A nanobody against a bacterial MaoC-like domain, mutant by mutant

The surface this nanobody covers is mostly beta strand, with a few neighboring loops, and it mixes small hydrophobic side chains with polar and charged ones. It belongs to a bacterial MaoC-like domain-containing protein. All structures and binding effects here are computed estimates, and none has been tested by experiment.

Target: MHFADLTLGYEFPAVEHQVTQDIIDLAAVAHLDFNPVHTNIPWNERAQVFHMPDTAAHGMFTMSMMASVVDRHWRAEGAQIRTMQTKFTKPVRVGETTRATGSITELHPLGPGRNAVVVAVRATDSTGDVVAVGTFRVAVPD

Starting nanobody: QVQLVESGGGLVQPGRSLRLSCAASGYSDLFILWAWYRQAPGKQRELVASISDNGGTGYADSVKGRFTISRDNGKNTVYLQMNSLKPEDTAVYYCNVDYFAYWGQGTQVTVSS

A model of the two together, with the target as the first chain:
């Protein structure tokens, strides 16, 4: 790909992931985050921190899924995510299917080897509710 | 619940200016991204301008140099200053926050003699 061919408002192909307890537990090991809201079903049944008895996915897992909107096709073309900023708006329950979509919202022609874009990404759950939004700053080869 | 209210649209002659406003109400003060989209009759909605929470901006090529997006965080308001308007800028303009999470109702801009 070439930076000059990129346009404001380009829509990335959507990415979907089914959230299972196995994936949540694996993310707990990978991120060293064993907060019981993610890993302890009996604790959640009593505490209901998010007003639900189920475990919830890590924010880092949801952010990784959102990053895959960019990386699924662009990493092989040499693009690199440099920074991510994410706002989590609803917990993602175990058993949910999440869907992420993204669009280019800024183009930065900073010169050869330094060109960059900003991609806005959002994730929704199976009810259509937004669970996370974010901006990803991506270095793009030229 | 977040609500967005657009204003400032109207009928103007080519070469004139308009300023659109979008005021947000609701409990969230930490919007990451504001954007203006427009949709002309028979066309798909297109991103016109965006501004992120750190002040970074994006503009479509068709409006670059003529339109300016800005925001006032103290009023939860984003603006689109539209100068040197052309007939091809005729569209319904929509305010959007946090990448499709919240939309306004739209305001009509018509540029004709």
């Amino acid at each position: 790909m070439h930076f000059a061919d990129l346009t404001l408002g380009y829509e990335f192909p959507a990415v979907e992931h089914q959230v299972t307890q196995d994936i949540i537990d694996l993310a707990a090991v990978a991120h060293l985050d064993f907060n019981p809201v993610h890993t302890n079903i009996p604790w959640n049944e009593r505490a209901q921190v998010f007003h639900m008895p189920d475990t919830a996915a890590h924010g880092m897992f949801t952010m990784s899924m959102m990053a895959s909107v960019v990386d699924r096709h662009w990493r092989a073309e040499g693009a690199q995510i440099r920074t991510m900023q994410t706002k989590f708006t609803k917990p993602v329950r175990v058993g949910e299917t999440t869907r992420a979509t993204g669009s280019i919202t800024e183009l930065h022609p900073l010169g050869p080897g330094r060109n960059a874009v900003v991609v806005a990404v959002r994730a929704t759950d199976s009810t259509g509710d937004v669970v996370a939004v974010g901006t990803f700053r991506v270095a793009v080869p030229d | 619940q977040v609500q967005l209210v657009e204003s400032g649209g109207g009928l103007v002659q080519p070469g004139r200016s308009l300023r659109l406003s979008c005021a947000a109400s609701g409990y969230s003060d930490l919007f990451i991204l504001w954007a203006w989209y427009r949709q002309a009759p028979g066309k798909q909605r297109e991103l016109v301008a965006s501004i992120s929470d750190n002040g970074g901006t994006g503009y479509a090529d068709s409006v670059k140099g003529r339109f300016t997006i800005s925001r006032d965080n103290g009023k939860n308001t984003v603006y689109l200053q539209m100068n040197s308007l052309k007939p091809e800028d005729t569209a319904v303009y929509y305010c959007n926050v946090d990448y499709f999470a919240y939309w306004g109702q739209g305001t009509q801009v018509t540029v004709s003699s």

Residues are numbered sequentially along each chain, without an antibody numbering scheme. Each mutant is built on and compared with the current lead, initially the starting nanobody.

The first mutation is G58->S in CDR2, where the glycine grazes target L8, T105 and E106. Is this mutant predicted to bind more tightly? Result: No, more weakly. The model finds no reliable pose, perhaps because even a small side chain crowds this spot.

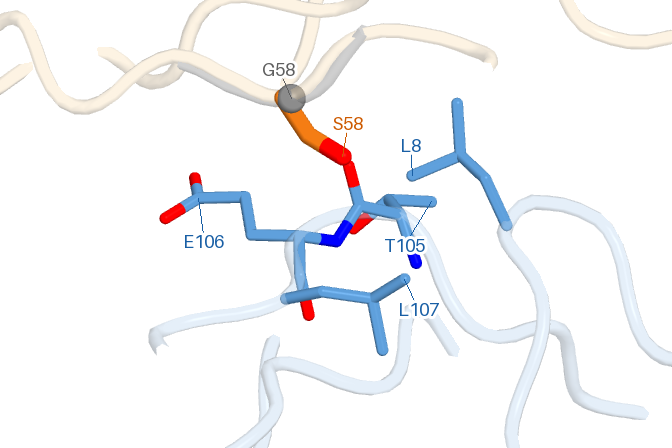
G58->S laid onto the earlier pose near target L8, T105, E106 and L107, with the old side chain gray, the new one orange and target residues blue. These views use one predicted model apiece and draw its polar contacts as dashes; some don't hold up in repeat predictions, and the text doesn't count them.

Binder S28 hydrogen bonds to target K87, G56 brushes E106, and D98 forms a salt bridge with K87 while resting against V133. Which way, if any, do S28->E, G56->I and D98->S move predicted binding? Result: Downward. The pose becomes uncertain. Losing the salt bridge is one possible cause among three changes.

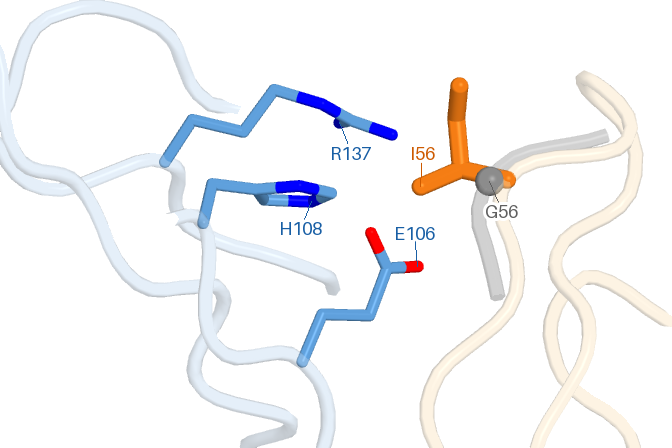
G56->I laid onto the earlier pose near target E106, H108 and R137.

Y59 in CDR2 only skims target L8. How does modeled binding shift with Y59->W? Result: It shifts downward. No dependable pose emerges, and the larger ring may be hard to accommodate.

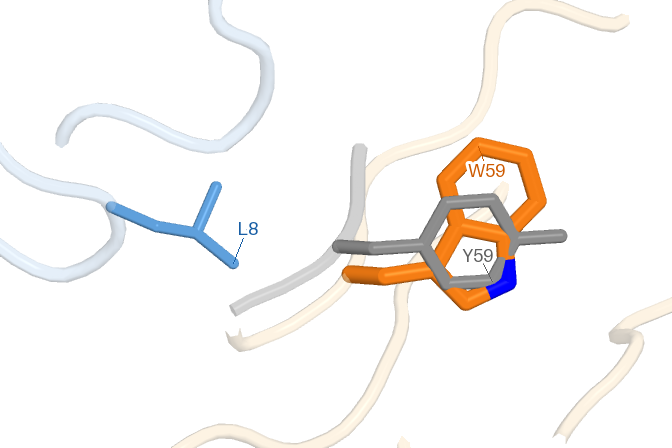
Y59->W beside target L8.

S50 in CDR2 hydrogen bonds to the backbone of target T105. True or false: S50->D is predicted to outperform the current lead. Result: False, it underperforms. Its placement is uncertain. Aspartate cannot donate a hydrogen bond as serine does, and its charge may sit poorly against the strand.

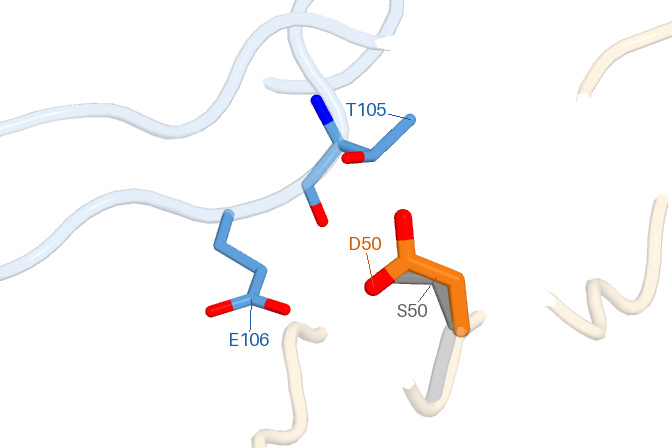
S50->D laid onto the earlier pose near target T105 and E106.

F31 in CDR1 makes glancing contact with target K87. Is F31->G good or bad for predicted binding? Result: Neither. Glycine still grazes K87, and binder Y27 gains a hydrogen bond to that lysine as L30 loses one. The ring seems dispensable, but the lead keeps it.

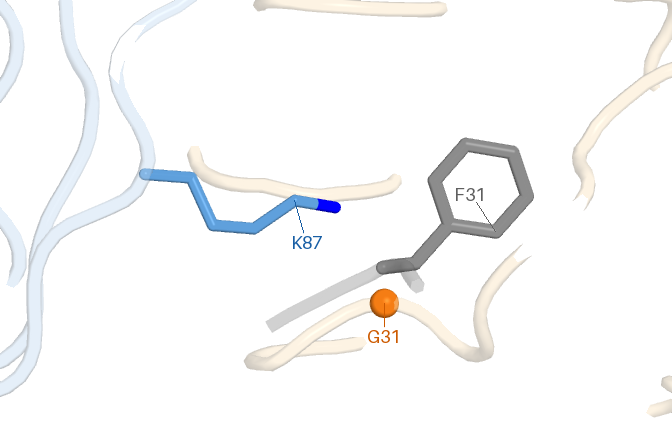
F31->G beside target K87.

A101 in CDR3 rests against target V130. Does predicted binding rise after A101->E? Result: Yes, sharply. The glutamate lies against target R122 and forms a salt bridge with it, the likely source of the gain. Binder F100 also picks up V130 and V133, and Y27 meets K87, although I32 and Y99 shed some packing. This mutant becomes the current lead.

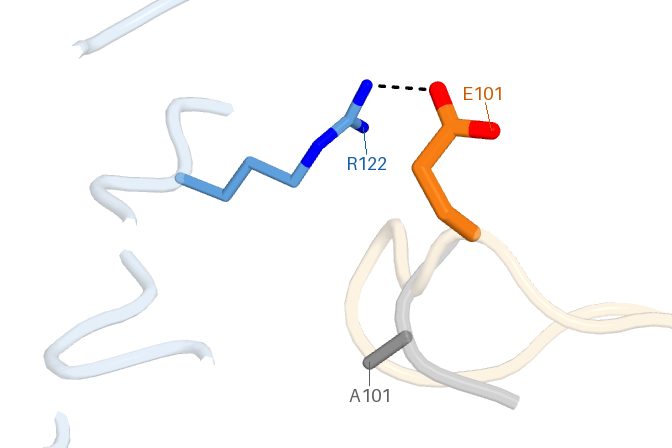
A101->E beside target R122, with the old binder laid onto the new pose.

G58 still sits lightly against target L8, T105 and E106. Is G58->S expected to tighten binding in this new background? Result: No, binding is far weaker. Again there is no trustworthy pose, consistent with a shortage of room.

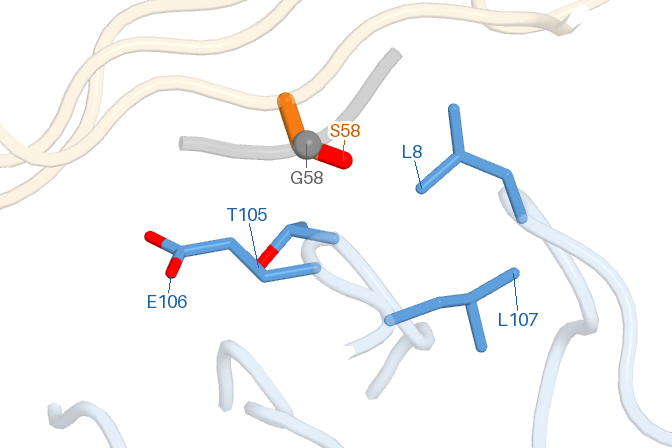
G58->S near target L8, T105, E106 and L107.

I32 in CDR1 now lies against target Q85, V133 and G134. In what direction, if any, does I32->L move modeled binding? Result: Upward. Leucine contacts Q85, T86, K87 and G134, while binder L33 regains T105 and S52 adds a hydrogen bond to R137. Branching farther from the backbone may fit these strands better. L32 joins E101 in the current lead.

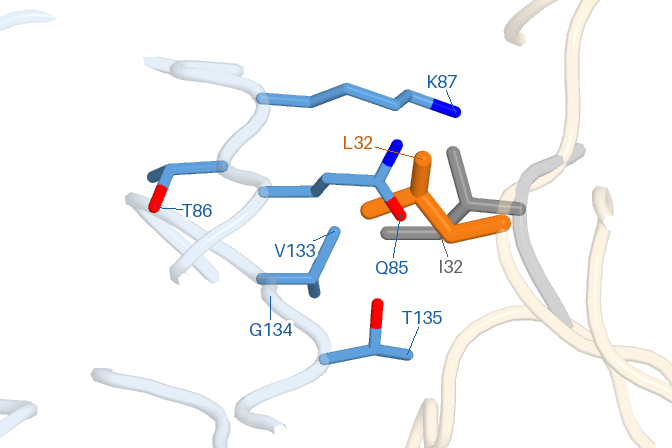
I32->L among target Q85, T86, K87, V133, G134 and T135.

Binder N54 hydrogen bonds to target R137, D98 pairs with K87 and touches V133, and E101 pairs with R122. How does predicted binding shift with N54->D, D98->E and E101->D? Result: It shifts downward. The nanobody adopts a different pose, with D54 bonding to target H51, E98 bonding to H38 near the like-charged D33, and D101 grazing H31. Both acids keep their charge, so their reach may matter, though the added charge at 54 could also be responsible.

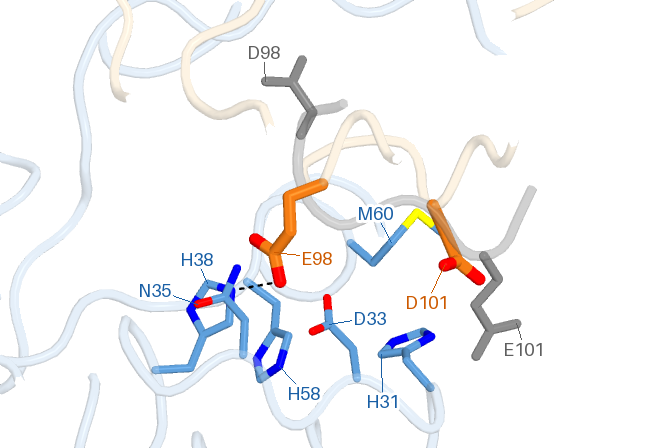
D98->E and E101->D near target H31, D33, H38 and their neighbors, with the old binder laid onto the new pose.

Binder Y27 has no consistent contact in this comparison, S52 hydrogen bonds to target E106 and R137, and E101 pairs with R122. True or false: Y27->L, S52->Y and E101->R together are predicted to beat the current lead. Result: False, they fall far short. The model cannot settle on a pose. Arginine facing R122 is a plausible problem, but it is not tested alone.

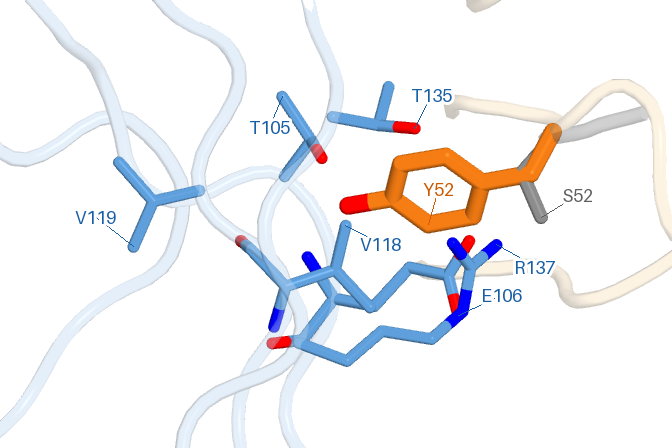
S52->Y laid onto the earlier pose near target E106, V118, T135 and R137.

S52 bridges target E106 and R137 through hydrogen bonds. Is S52->E good or bad for modeled binding? Result: Very bad. No convincing pose remains. Repulsion from E106 may outweigh any attraction to R137.

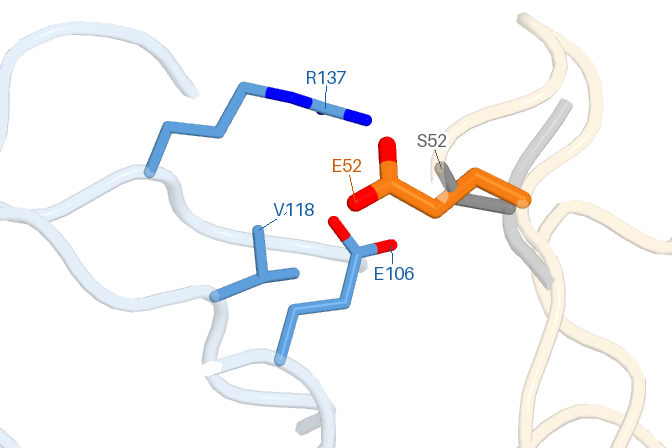
S52->E laid onto the earlier pose near target E106, V118 and R137.

Binder L32 covers target Q85, T86, K87 and G134, while D98 and E101 hold salt bridges to K87 and R122. Does predicted binding rise after L32->I, D98->W and E101->A? Result: No, it falls steeply. The pose is unresolved. This mutant reverses both earlier gains and removes the acid facing K87, so the cost of tryptophan itself is unknown.

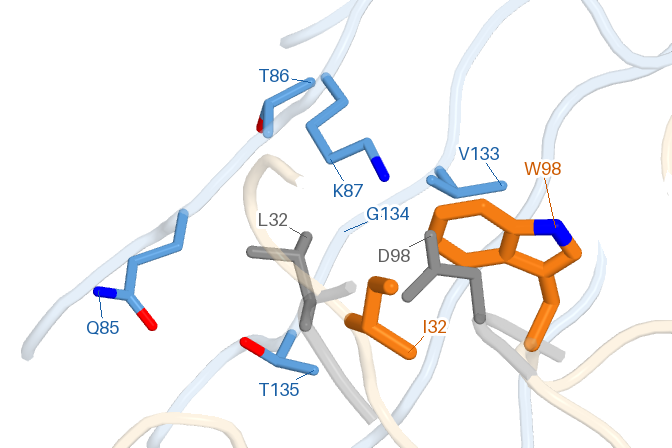
L32->I and D98->W laid onto the earlier pose near target Q85, K87, V133 and their neighbors.

D53 in CDR2 just reaches target Q85 and R137. Is D53->N predicted to bind more tightly than the current lead? Result: No, much more weakly. The pose shifts and asparagine finds no lasting contact. Binder S52 and N54 lose their bonds to R137, and L32 loses K87. The negative charge may help position the loop near R137, more than its light contacts suggest.

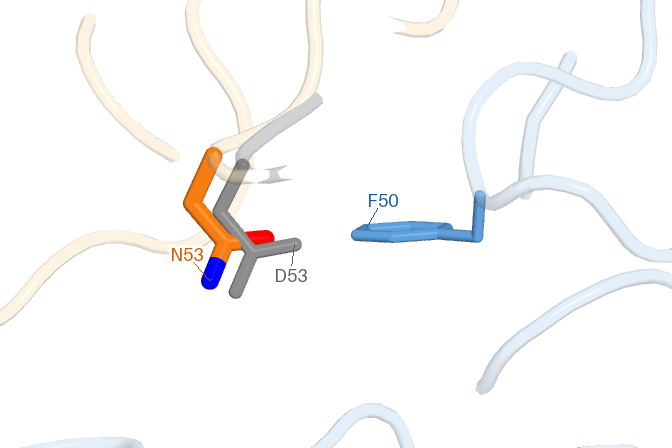
D53->N with target F50, the old binder laid onto the new pose.

W34 in CDR1 has no regular target contact, S52 bonds to target E106 and R137, and E101 pairs with R122. Which way, if any, do W34->M, S52->R and E101->Q move predicted binding? Result: Upward. R52 forms a salt bridge with E106 and lies along V118 and T135, despite the like charge of nearby R137. Q101 hydrogen bonds to the backbone of target G128, M34 stays out of contact, and binder N54 loses its bond to R137. The new charge pair may offset the lost one, but no single mutation can take the credit. All three enter the current lead.

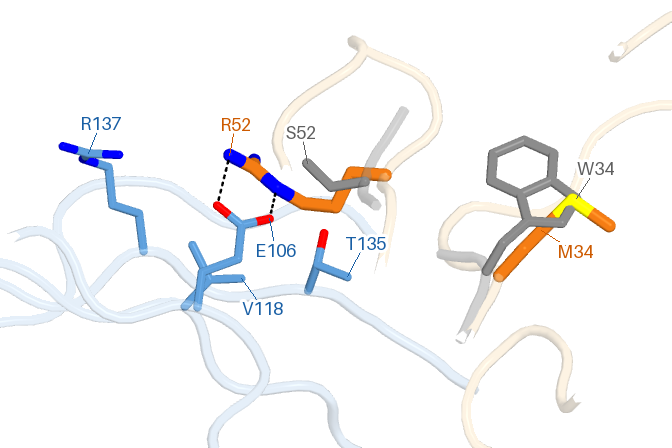
S52->R and W34->M, with target E106, V118, T135 and R137.

G58 remains in light contact with target L8, T105 and E106. How does computed binding shift with G58->K? Result: It shifts far downward. No credible pose is found, despite the chance to pair with E106. As with serine, the site may need glycine's small size or backbone flexibility.

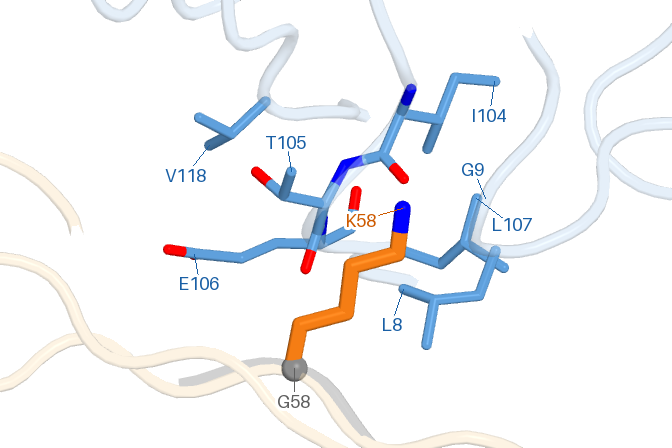
G58->K laid onto the earlier pose near target L8, T105, E106 and their neighbors.

Binder Y59 still skims target L8. True or false: Y59->F is expected to outperform the current lead. Result: False, the two roughly tie. Phenylalanine touches L8 just as lightly, while binder Y27 gains contact with T89 and S28 bonds to K87. The hydroxyl appears unnecessary, though the lead retains tyrosine.

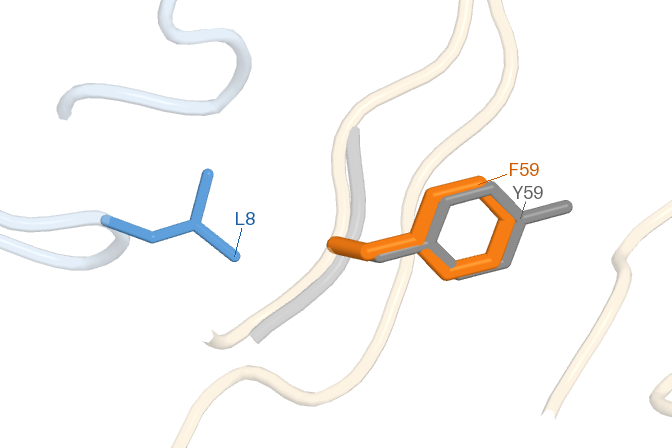
Y59->F beside target L8.

Y102 in CDR3 has no stable contact with the target. Is Y102->A good or bad for predicted binding? Result: Neither. Alanine makes none either, and binder Q101 trades its bond to G128 for packing against R122. The ring probably contributes little, and the lead is unchanged.

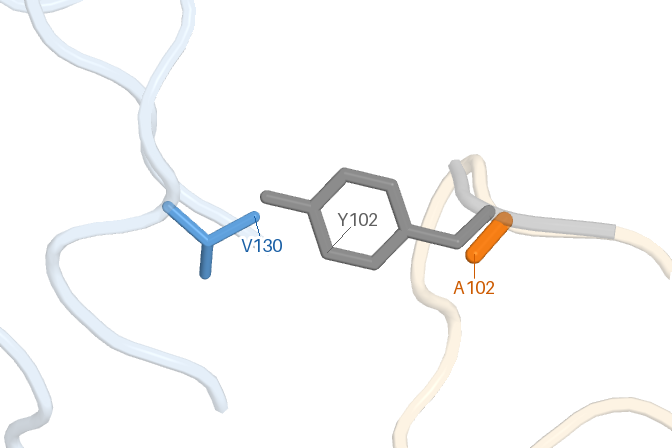
Y102->A with target V130.

Binder L33 touches target T105, and D98 engages K87 and V133. Y99 lies across G102, S103 and A120 through R122, hydrogen bonding to E11, to the G102 backbone and, through its own backbone, to R122. Does predicted binding rise after L33->F, D98->M and Y99->P? Result: No, it drops sharply. F33 keeps T105, but M98 moves onto A120 through R122 and P99 touches only V133. Losing both the salt bridge and the tyrosine's network probably explains much of the drop.

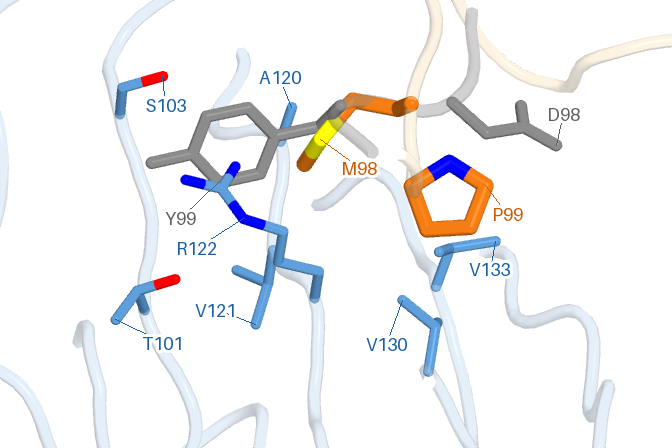
Y99->P and D98->M near target S103, A120, R122, V133 and their neighbors.

The best design overall carries I32->L, W34->M, S52->R and A101->Q. Its modeled interface is confident, and it is predicted to bind far better than the start.

Final nanobody: QVQLVESGGGLVQPGRSLRLSCAASGYSDLFLLMAWYRQAPGKQRELVASIRDNGGTGYADSVKGRFTISRDNGKNTVYLQMNSLKPEDTAVYYCNVDYFQYWGQGTQVTVSS

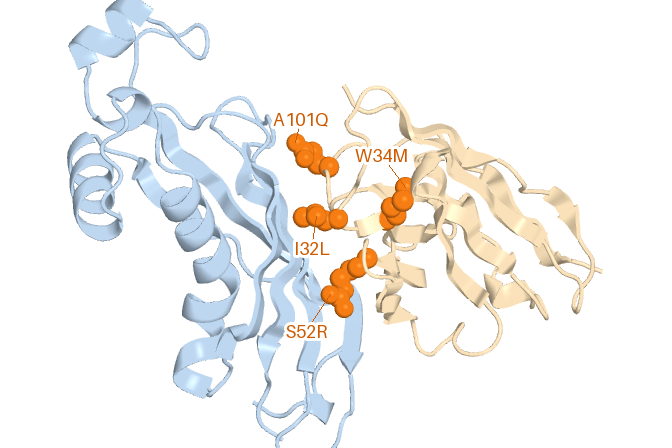
The final complex, with the target pale blue, the binder pale orange and side chains that differ from the start as orange spheres.

For this target, the predictions favor a CDR3 with aspartate at 98 facing target K87, tyrosine at 99 spanning the strands at G102 and R122, and phenylalanine at 100 over V130 and V133. That advice rests largely on contacts, since 98 and 99 change only alongside other positions and 100 never changes. Position 101 suits a long polar side chain, either glutamate reaching R122 or, in the final combination, glutamine reaching G128.

Elsewhere on the binder, the models prefer leucine at 32 against target Q85 through K87, with L33 and framework L47 resting on T105. In CDR2 they favor serine at 50 for the T105 backbone, aspartate at 53 and glycine at 58. At 52, serine or, in the final combination, arginine can engage target E106. The changes they disfavor are acids at 50 or 52, a neutral amide at 53, a side chain at 58 and tryptophan at 59.